Substitutions in a helical minibinder against a bacterial CENP-V/GFA domain-containing protein

The surface that this minibinder covers on its target, a bacterial CENP-V/GFA domain-containing protein, is assembled from loops, short stretches of strand and a bit of helix. It consists largely of alanines and prolines, together with the N-terminal methionine and an arginine on one of the strands.

The target sequence was: MLTGGCQCGAVRHAVAAVPSRVHVCHCTECRAQSSLAFGISGIVPPAAVRLTRGTPRVRSRRTVSGKVLAFAFCTDCGSRGWHRNDPDGPEMLIKGGSLDDPVDLTGASCIWTRSKLPGVVRPPGVKQFPQDYD

The starting binder, 65 residues long, was: GNGEERERRRRMLEATLQRLVRILAMLYRMLASPKASREDRRMIRRMIRMTERMIAQVFEALDAL

Folding the sequences together gives this model.
């Protein structure tokens, strides 16, 4: 069982299983959301995630594709714990930086590489996609 | 001792939880299949709800240790 939470410790969660997929997203929204070169997400079913301390704020916005993005963050420190591209769907995307144990990126897929920052180097042979998955 | 029994029970519950999450992931793949009939999807959704309830029950059991 994996554990994690926000920067300040006010919000904590447990993840019942290792994510089935891990992706590194180079899109401009993931860069803006993270204030980093890319976003890291582990994909799990929503029922596999449980709060163990506190309650995050959940907000929604409409994406460019017209889908409703739901995301959770700590109101004390701002750290995001997860998001969902479809609030009624089968997937929750756990933010990789929220996990206590380091996320293994060697098997991750790199998406939106057409927006990758020039100084970012990726592992040889990593699966990559110019936009979203094919 | 009691500590060892509690730790054994915790490991057993966590293993059960992992199995249930794998079952849930399989059910979602089956639900997304274009070959699934409307009746198949109705049954799969019932199985998903049952599996989600079982996951919640295992989490509650872990809290009680």
């Amino acid at each position: 069982m994996l554990t994690g939470g926000c920067q300040c410790g006010a919000v904590r969660h447990a993840v019942a299983a290792v994510p089935s997929r891990v992706h590194v997203c180079h899109c401009t929204e993931c860069r803006a959301q993270s204030s980093l070169a890319f976003g890291i997400s582990g994909i799990v079913p929503p029922a596999a995630v449980r709060l163990t301390r506190g309650t995050p704020r959940v907000r929604s916005r409409r994406t460019v594709s017209g889908k409703v993005l739901a995301f959770a963050f700590c109101t004390d420190c701002g750290s995001r714990g997860w998001h969902r591209n479809d609030p009624d769907g089968p997937e929750m995307l756990i933010k990789g930086g929220s996990l206590d144990d380091p996320v293994d990126l060697t098997g991750a897929s790199c998406i939106w590489t057409r927006s990758k920052l020039p100084g970012v180097v990726r592992p040889p042979g990593v699966k990559q996609f110019p936009q979203d998955y094919d | 001792g009691n500590g060892e029994e509690r730790e054994r029970r915790r490991r057993m519950l966590e293993a059960t939880l992992q199995r249930l999450v794998r079952i849930l992931a399989m059910l979602y793949r089956m639900l997304a299949s274009p070959k699934a009939s409307r009746e198949d999807r109705r049954m799969i959704r019932r199985m998903i709800r049952m599996t989600e309830r079982m996951i919640a029950q295992v989490f509650e059991a872990l809290d009680a240790l």

The complexes described here were computed models, and every outcome was a prediction rather than a measurement.

At the start, helix 1 of the binder lay mostly against the target's loops. Its E14 rested on target M1, L17 on target A16, V21 on target A17, P45 and A48, L24 on target P45, and Y28 on target P90. From helix 2, E52 and I55 met the target's helical A47, F59 lay against target A48 and R50, and D63 formed a salt bridge with that arginine. Each round altered the best design so far, called the parent sequence, and was judged against it. All substitutions were in the binder, and target residues are always identified as such.

Round 1. Y28->F, in helix 1, came out about level with the parent sequence in the prediction. The phenylalanine ring rested on target P90 just as the tyrosine ring had, which suggested that the hydroxyl added little to this nonpolar contact. Y28 was retained.

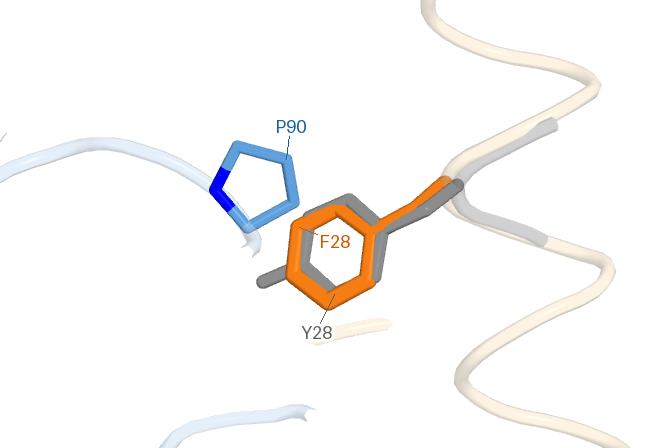
Y28->F beside target P90, with the old side chain in gray, the new one in orange and the target residue in blue. Each close-up shows one of several predicted models, with close polar atoms joined by dashes; the text goes by what most predictions agree on, which may be fewer bonds.

Round 2. R41->K, in helix 2, made no appreciable difference by the score. Neither side chain held a lasting contact with the target, and the exchange preserved the positive charge, so the interface had little reason to respond. The parent sequence stayed as it was.

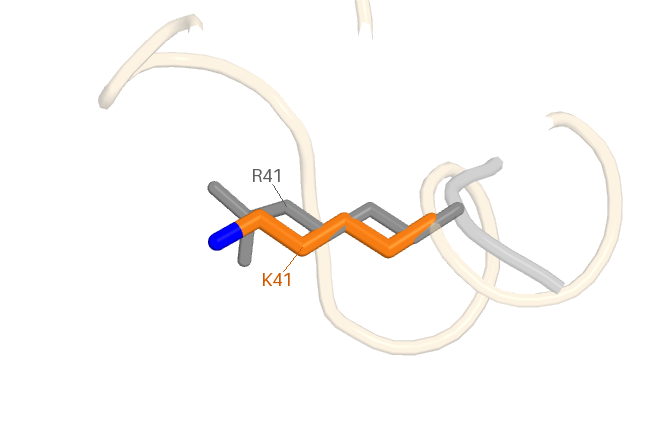
R41->K, with no target residue near enough to be drawn.

Round 3. E60->D, in helix 2, was computed to be favorable. The glutamate had found no steady partner, whereas the aspartate formed a salt bridge with target R50, and the backbone of binder A56 gained a hydrogen bond to the same arginine. With the charge unchanged, the likely explanation was geometric: a carboxylate held closer to the helix may have positioned the arginine where it could also reach the backbone. D60 was carried forward.

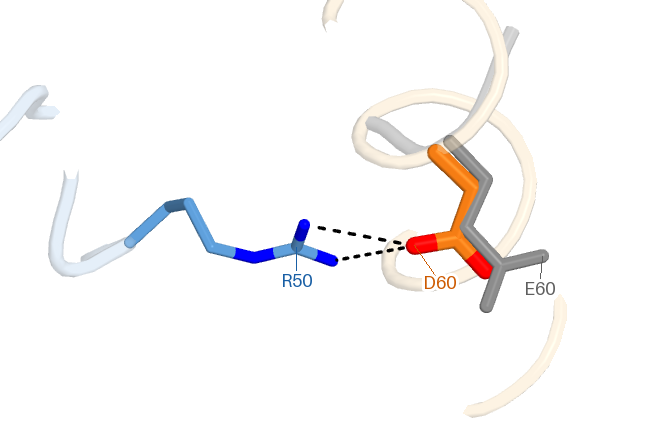
E60->D shown with target R50.

Round 4. With D63->E, near the end of helix 2, the design was superior by the score. Both acids made a salt bridge with target R50, so the contacts alone did not explain the gain. Glutamate's extra methylene may have allowed a more comfortable approach, and glutamate is also generally better suited to a helix than aspartate. E63 joined the parent sequence.

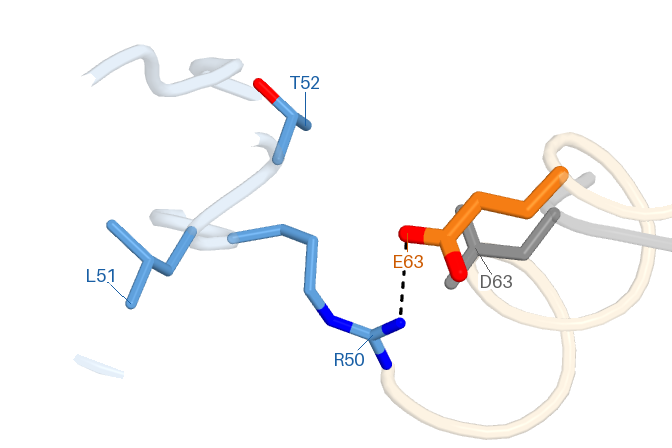
D63->E alongside target R50, L51 and T52.

Round 5. E14->W, in helix 1, came out behind in the prediction. The tryptophan kept the glutamate's contact with target M1 and reached target A16 as well, so touching more of the target was not enough. Perhaps the large indole fitted awkwardly, or the binder missed an acid that could offset the nearby arginines of its own helix. E14 stayed.

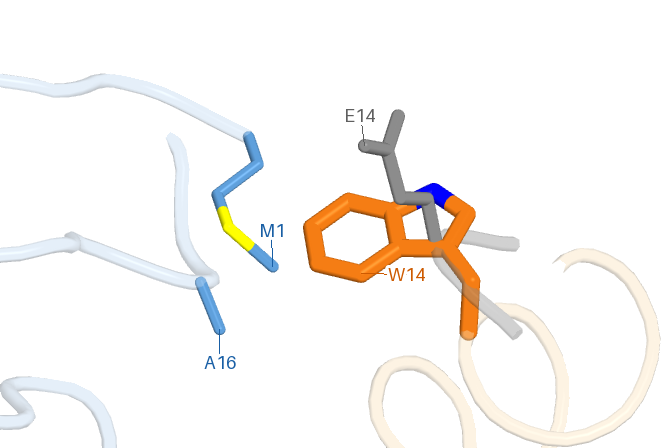
E14->W next to target M1 and A16.

Round 6. E52->Y, in helix 2, was far inferior by the score. The glutamate had lain against target A47, but the tyrosine variant could not be placed reliably on the target, leaving no new contacts to interpret. One possibility was that a rigid ring could not fit where a flexible chain had passed close to the target's helix. The substitution was dropped.

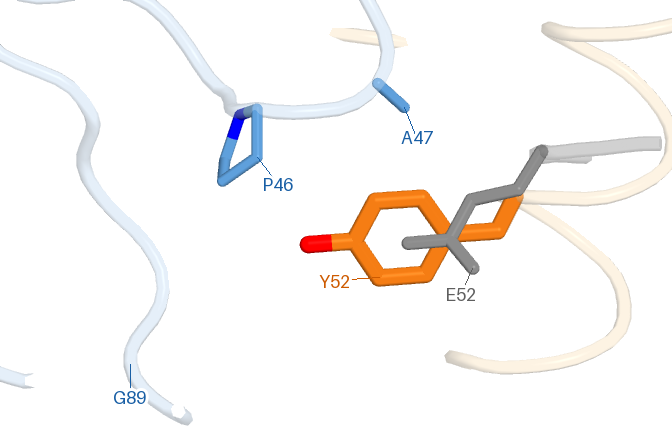
E52->Y with target P46, A47 and G89.

Round 7. The helix 2 pair F59->L/E63->V was computed to be strongly unfavorable. In the parent sequence, F59 spread across target A16, A48, V49 and R50, while E63 paired with the arginine's charge. The variant had no dependable binding arrangement. It had given up both an aromatic ring and an acid, and this round could not apportion the damage between them. Neither substitution was kept.

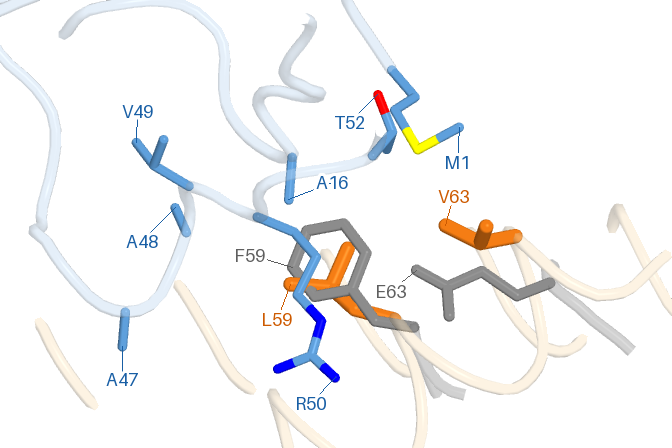
F59->L/E63->V among target residues including A16, A48, V49 and R50.

Round 8. On its own, F59->V fell far behind in the prediction. The model again failed to settle on a complex, this time with E63 intact, so a change at position 59 alone was enough to upset the interface. Valine is hydrophobic but short and branched near the backbone, and it probably could not span the surface from target A16 to R50 as the flat ring had. F59 remained.

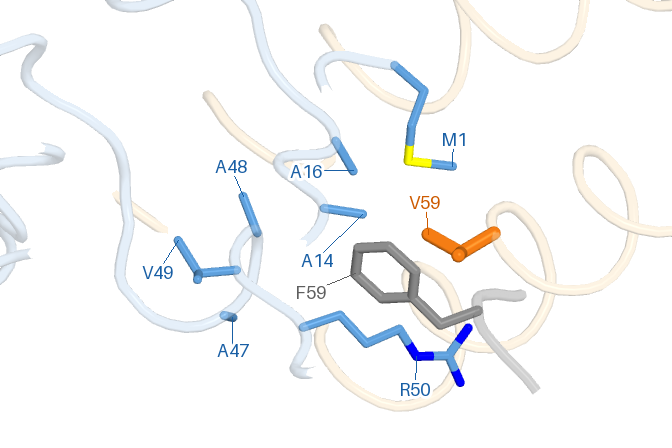
F59->V facing target residues including M1, A16, A48, V49 and R50.

Round 9. Q18->N, in helix 1, left the prediction essentially unchanged. The glutamine had only grazed target M1 and A16, and the shorter asparagine only brushed target A17. Neither amide appeared to contribute much against these nonpolar residues, and the parent sequence kept Q18.

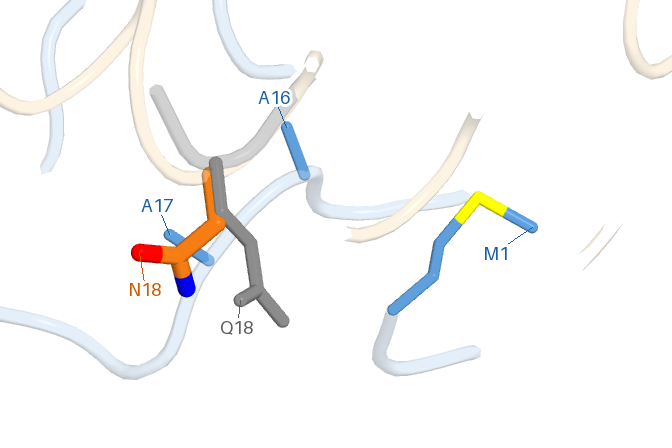
Q18->N near target M1, A16 and A17.

Round 10. At the same position, Q18->W was computed to be roughly neutral. The indole made real contact with target A17 and V18, where the glutamine had hardly engaged the target. Farther along the helix, however, binder V21 lost target A17 and binder L24 lost target P45. The large ring may have shifted the helix, gaining in one place about what it cost in another. It was not adopted.

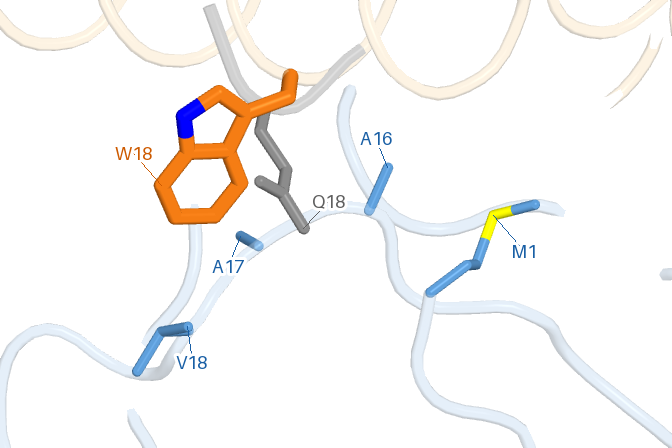
Q18->W with target M1, A16, A17 and V18.

Round 11. V21->W/F59->E, with a substitution in each helix, proved greatly inferior by the score. V21 had nestled among target A17, P45 and A48, and F59 had covered the adjoining patch, but no trustworthy placement emerged for the variant. Tryptophan could have overfilled the valine's site, and glutamate would have brought a charge onto largely nonpolar surface, despite the nearby target R50. Either or both could have been responsible, and both were discarded.

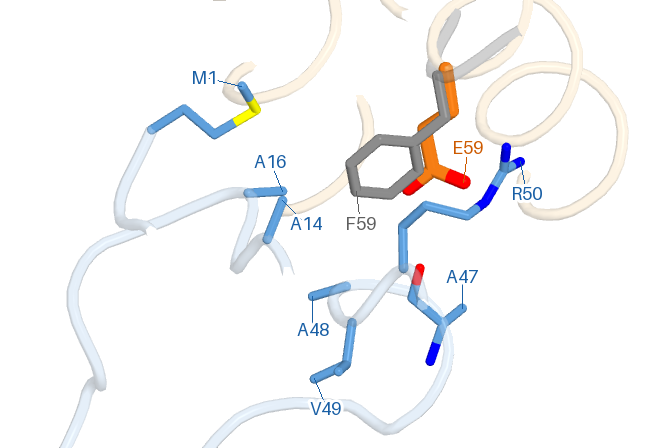
F59->E laid onto the pose of the parent sequence, with target residues including A16, A48, V49 and R50.

Round 12. The prediction put L24->I/I55->F, again spanning both helices, far behind the parent sequence. L24 had leaned on target P45 and I55 on target A47, and with both replaced the binder's position became uncertain. The new side chains were still hydrophobic, which pointed to shape as the problem, whether the relocated branch at 24, the added bulk at 55 or the two together. L24 and I55 were retained.

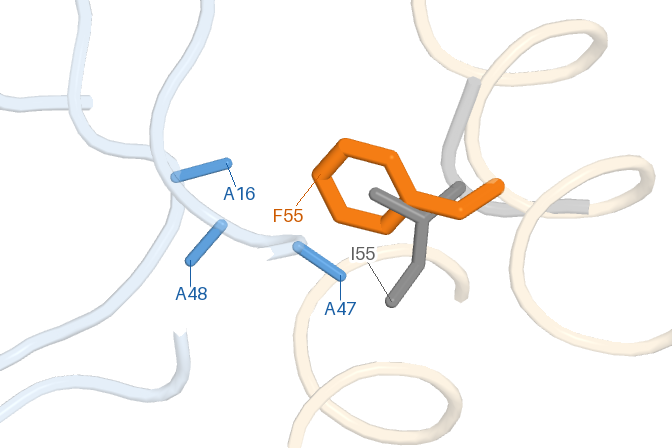
I55->F beside target A16, A47 and A48.

Round 13. L17->A, in helix 1, came out ahead in the prediction. The leucine had pressed against target A16, which the new alanine scarcely reached, so the contacts offered no direct explanation. The leucine may have been slightly crowded, and trimming it to a small, helix-favoring residue may have let the binder sit more comfortably. The alanine was carried forward.

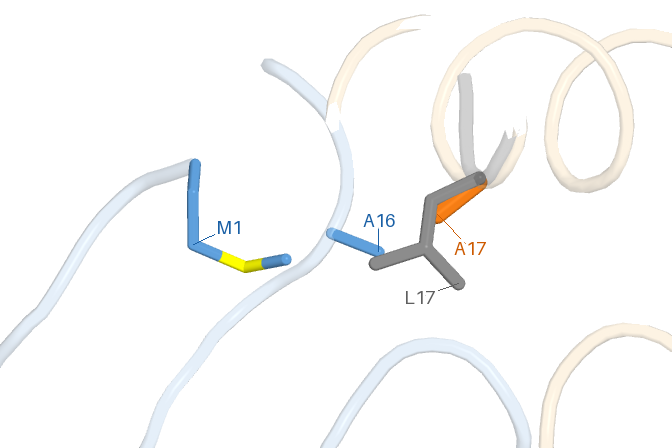
Binder L17->A with target M1 and A16.

Round 14. Q18->F/A25->I, both in helix 1, was superior by the score. Q18, which by now rested on target A17, gave way to a ring covering target M1, A16 and A17. At position 25, where alanine had made no lasting contact, isoleucine reached target P45. Meanwhile binder V21 exchanged target A17 for target A16, and binder F59 lost its contact with target A16. Both substitutions set nonpolar side chains against nonpolar surface, a plausible source of the gain, but neither was tested alone. They entered the parent sequence together.

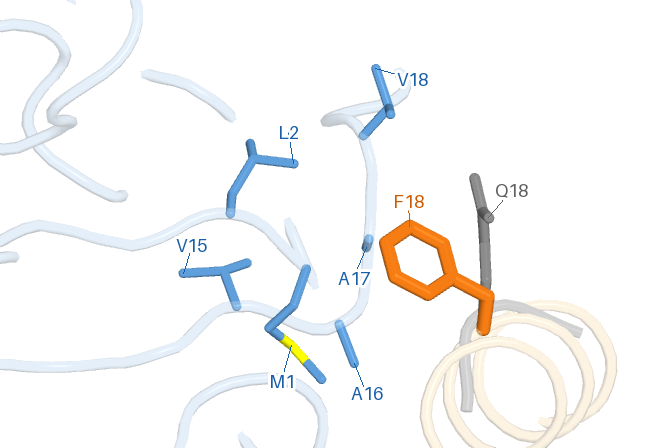
Q18->F with target M1, L2 and the stretch from V15 to V18.

Round 15. F18->M was on a par with the parent sequence by the score. Methionine lay against target M1, A16 and A17 as phenylalanine had, suggesting that a flexible nonpolar chain could cover this patch about as well as an aromatic ring. F18 stayed in place.

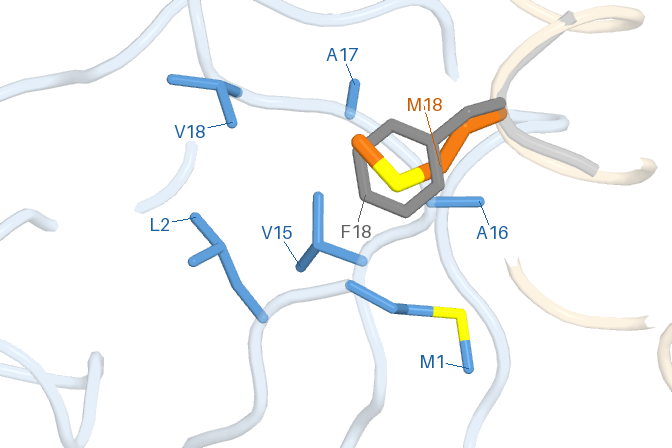
F18->M shown against target residues including M1, A16 and A17.

Round 16. For Y28->V, in helix 1, the computed result was about even. The much smaller valine still touched target P90. Taken with the phenylalanine of round 1, this implied that a modest nonpolar contact sufficed here, with neither ring nor hydroxyl required. The parent sequence kept its tyrosine.

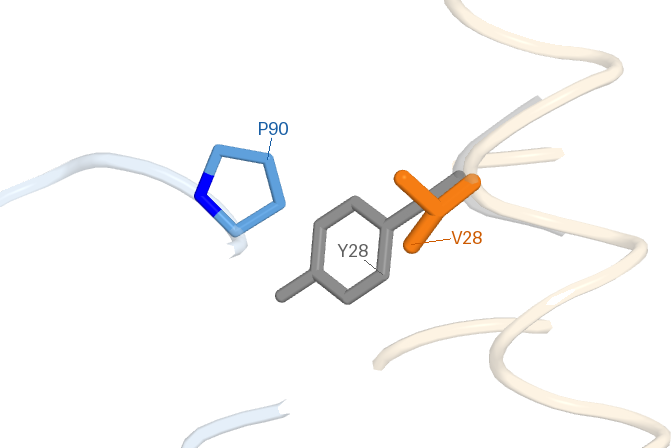
Y28->V next to target P90.

Round 17. E63->D, which restored the starting residue near the end of helix 2, was computed to be unfavorable. The salt bridge with target R50 survived and binder F59 regained target A16, but the hydrogen bond from the backbone of binder A56 to target R50 disappeared. The result agreed with round 4 in a different sequence background, and suggested that the longer acid held the arginine in a better position for its other partners. E63 was retained.

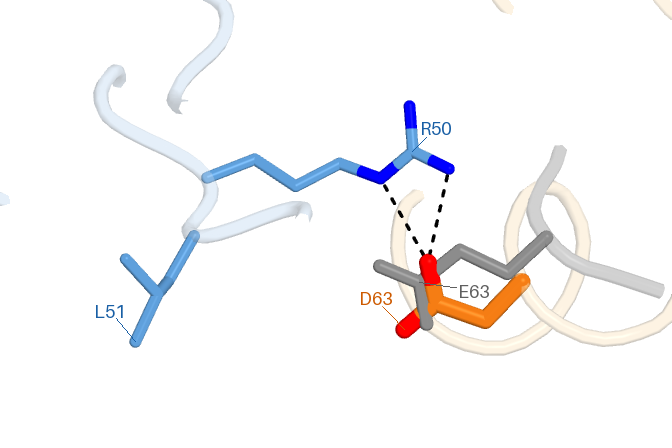
E63->D alongside target R50 and L51.

The best design overall was the one from round 14, which carried L17->A/Q18->F/A25->I/E60->D/D63->E relative to the start. It came out far ahead of the starting design in the prediction, and its interface was modeled with confidence.

Its sequence was: GNGEERERRRRMLEATAFRLVRILIMLYRMLASPKASREDRRMIRRMIRMTERMIAQVFDALEAL

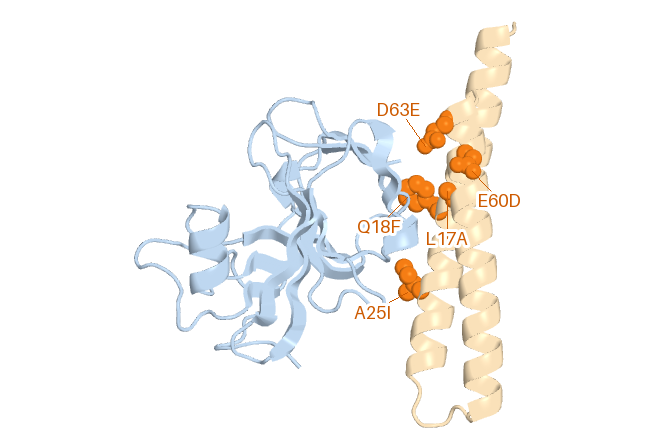
The whole final complex, with the target in pale blue, the binder in pale orange and the side chains that differ from the start as orange spheres.

Along helix 1, the predictions favored nonpolar side chains sized to the target's alanines, prolines and methionine. Phenylalanine or methionine at 18 covered target M1, A16 and A17, while binder V21, L24 and I25 gathered around target P45, although the benefit of positions 18 and 25 was seen only jointly. Binder position 17 did better with alanine than leucine, and position 28 accepted tyrosine, phenylalanine or valine against target P90.

Along helix 2, they favored keeping E52 and I55 against target A47 and phenylalanine at 59 against target M1, A48 and R50. That arginine was the polar center of the interface, and the length of the acids around it mattered: aspartate was preferred at 60 and glutamate at 63, with the backbone of binder A56 accepting a hydrogen bond from it.

The predictions argued against tryptophan at 14 and, much more strongly, against tyrosine at 52 or valine at 59. The pairs F59->L/E63->V, V21->W/F59->E and L24->I/I55->F were also best avoided, though their members were not assessed separately. In these models the target favored closely fitted nonpolar packing and well-placed acids around its R50, and extra bulk alone was no reliable route to stronger predicted binding.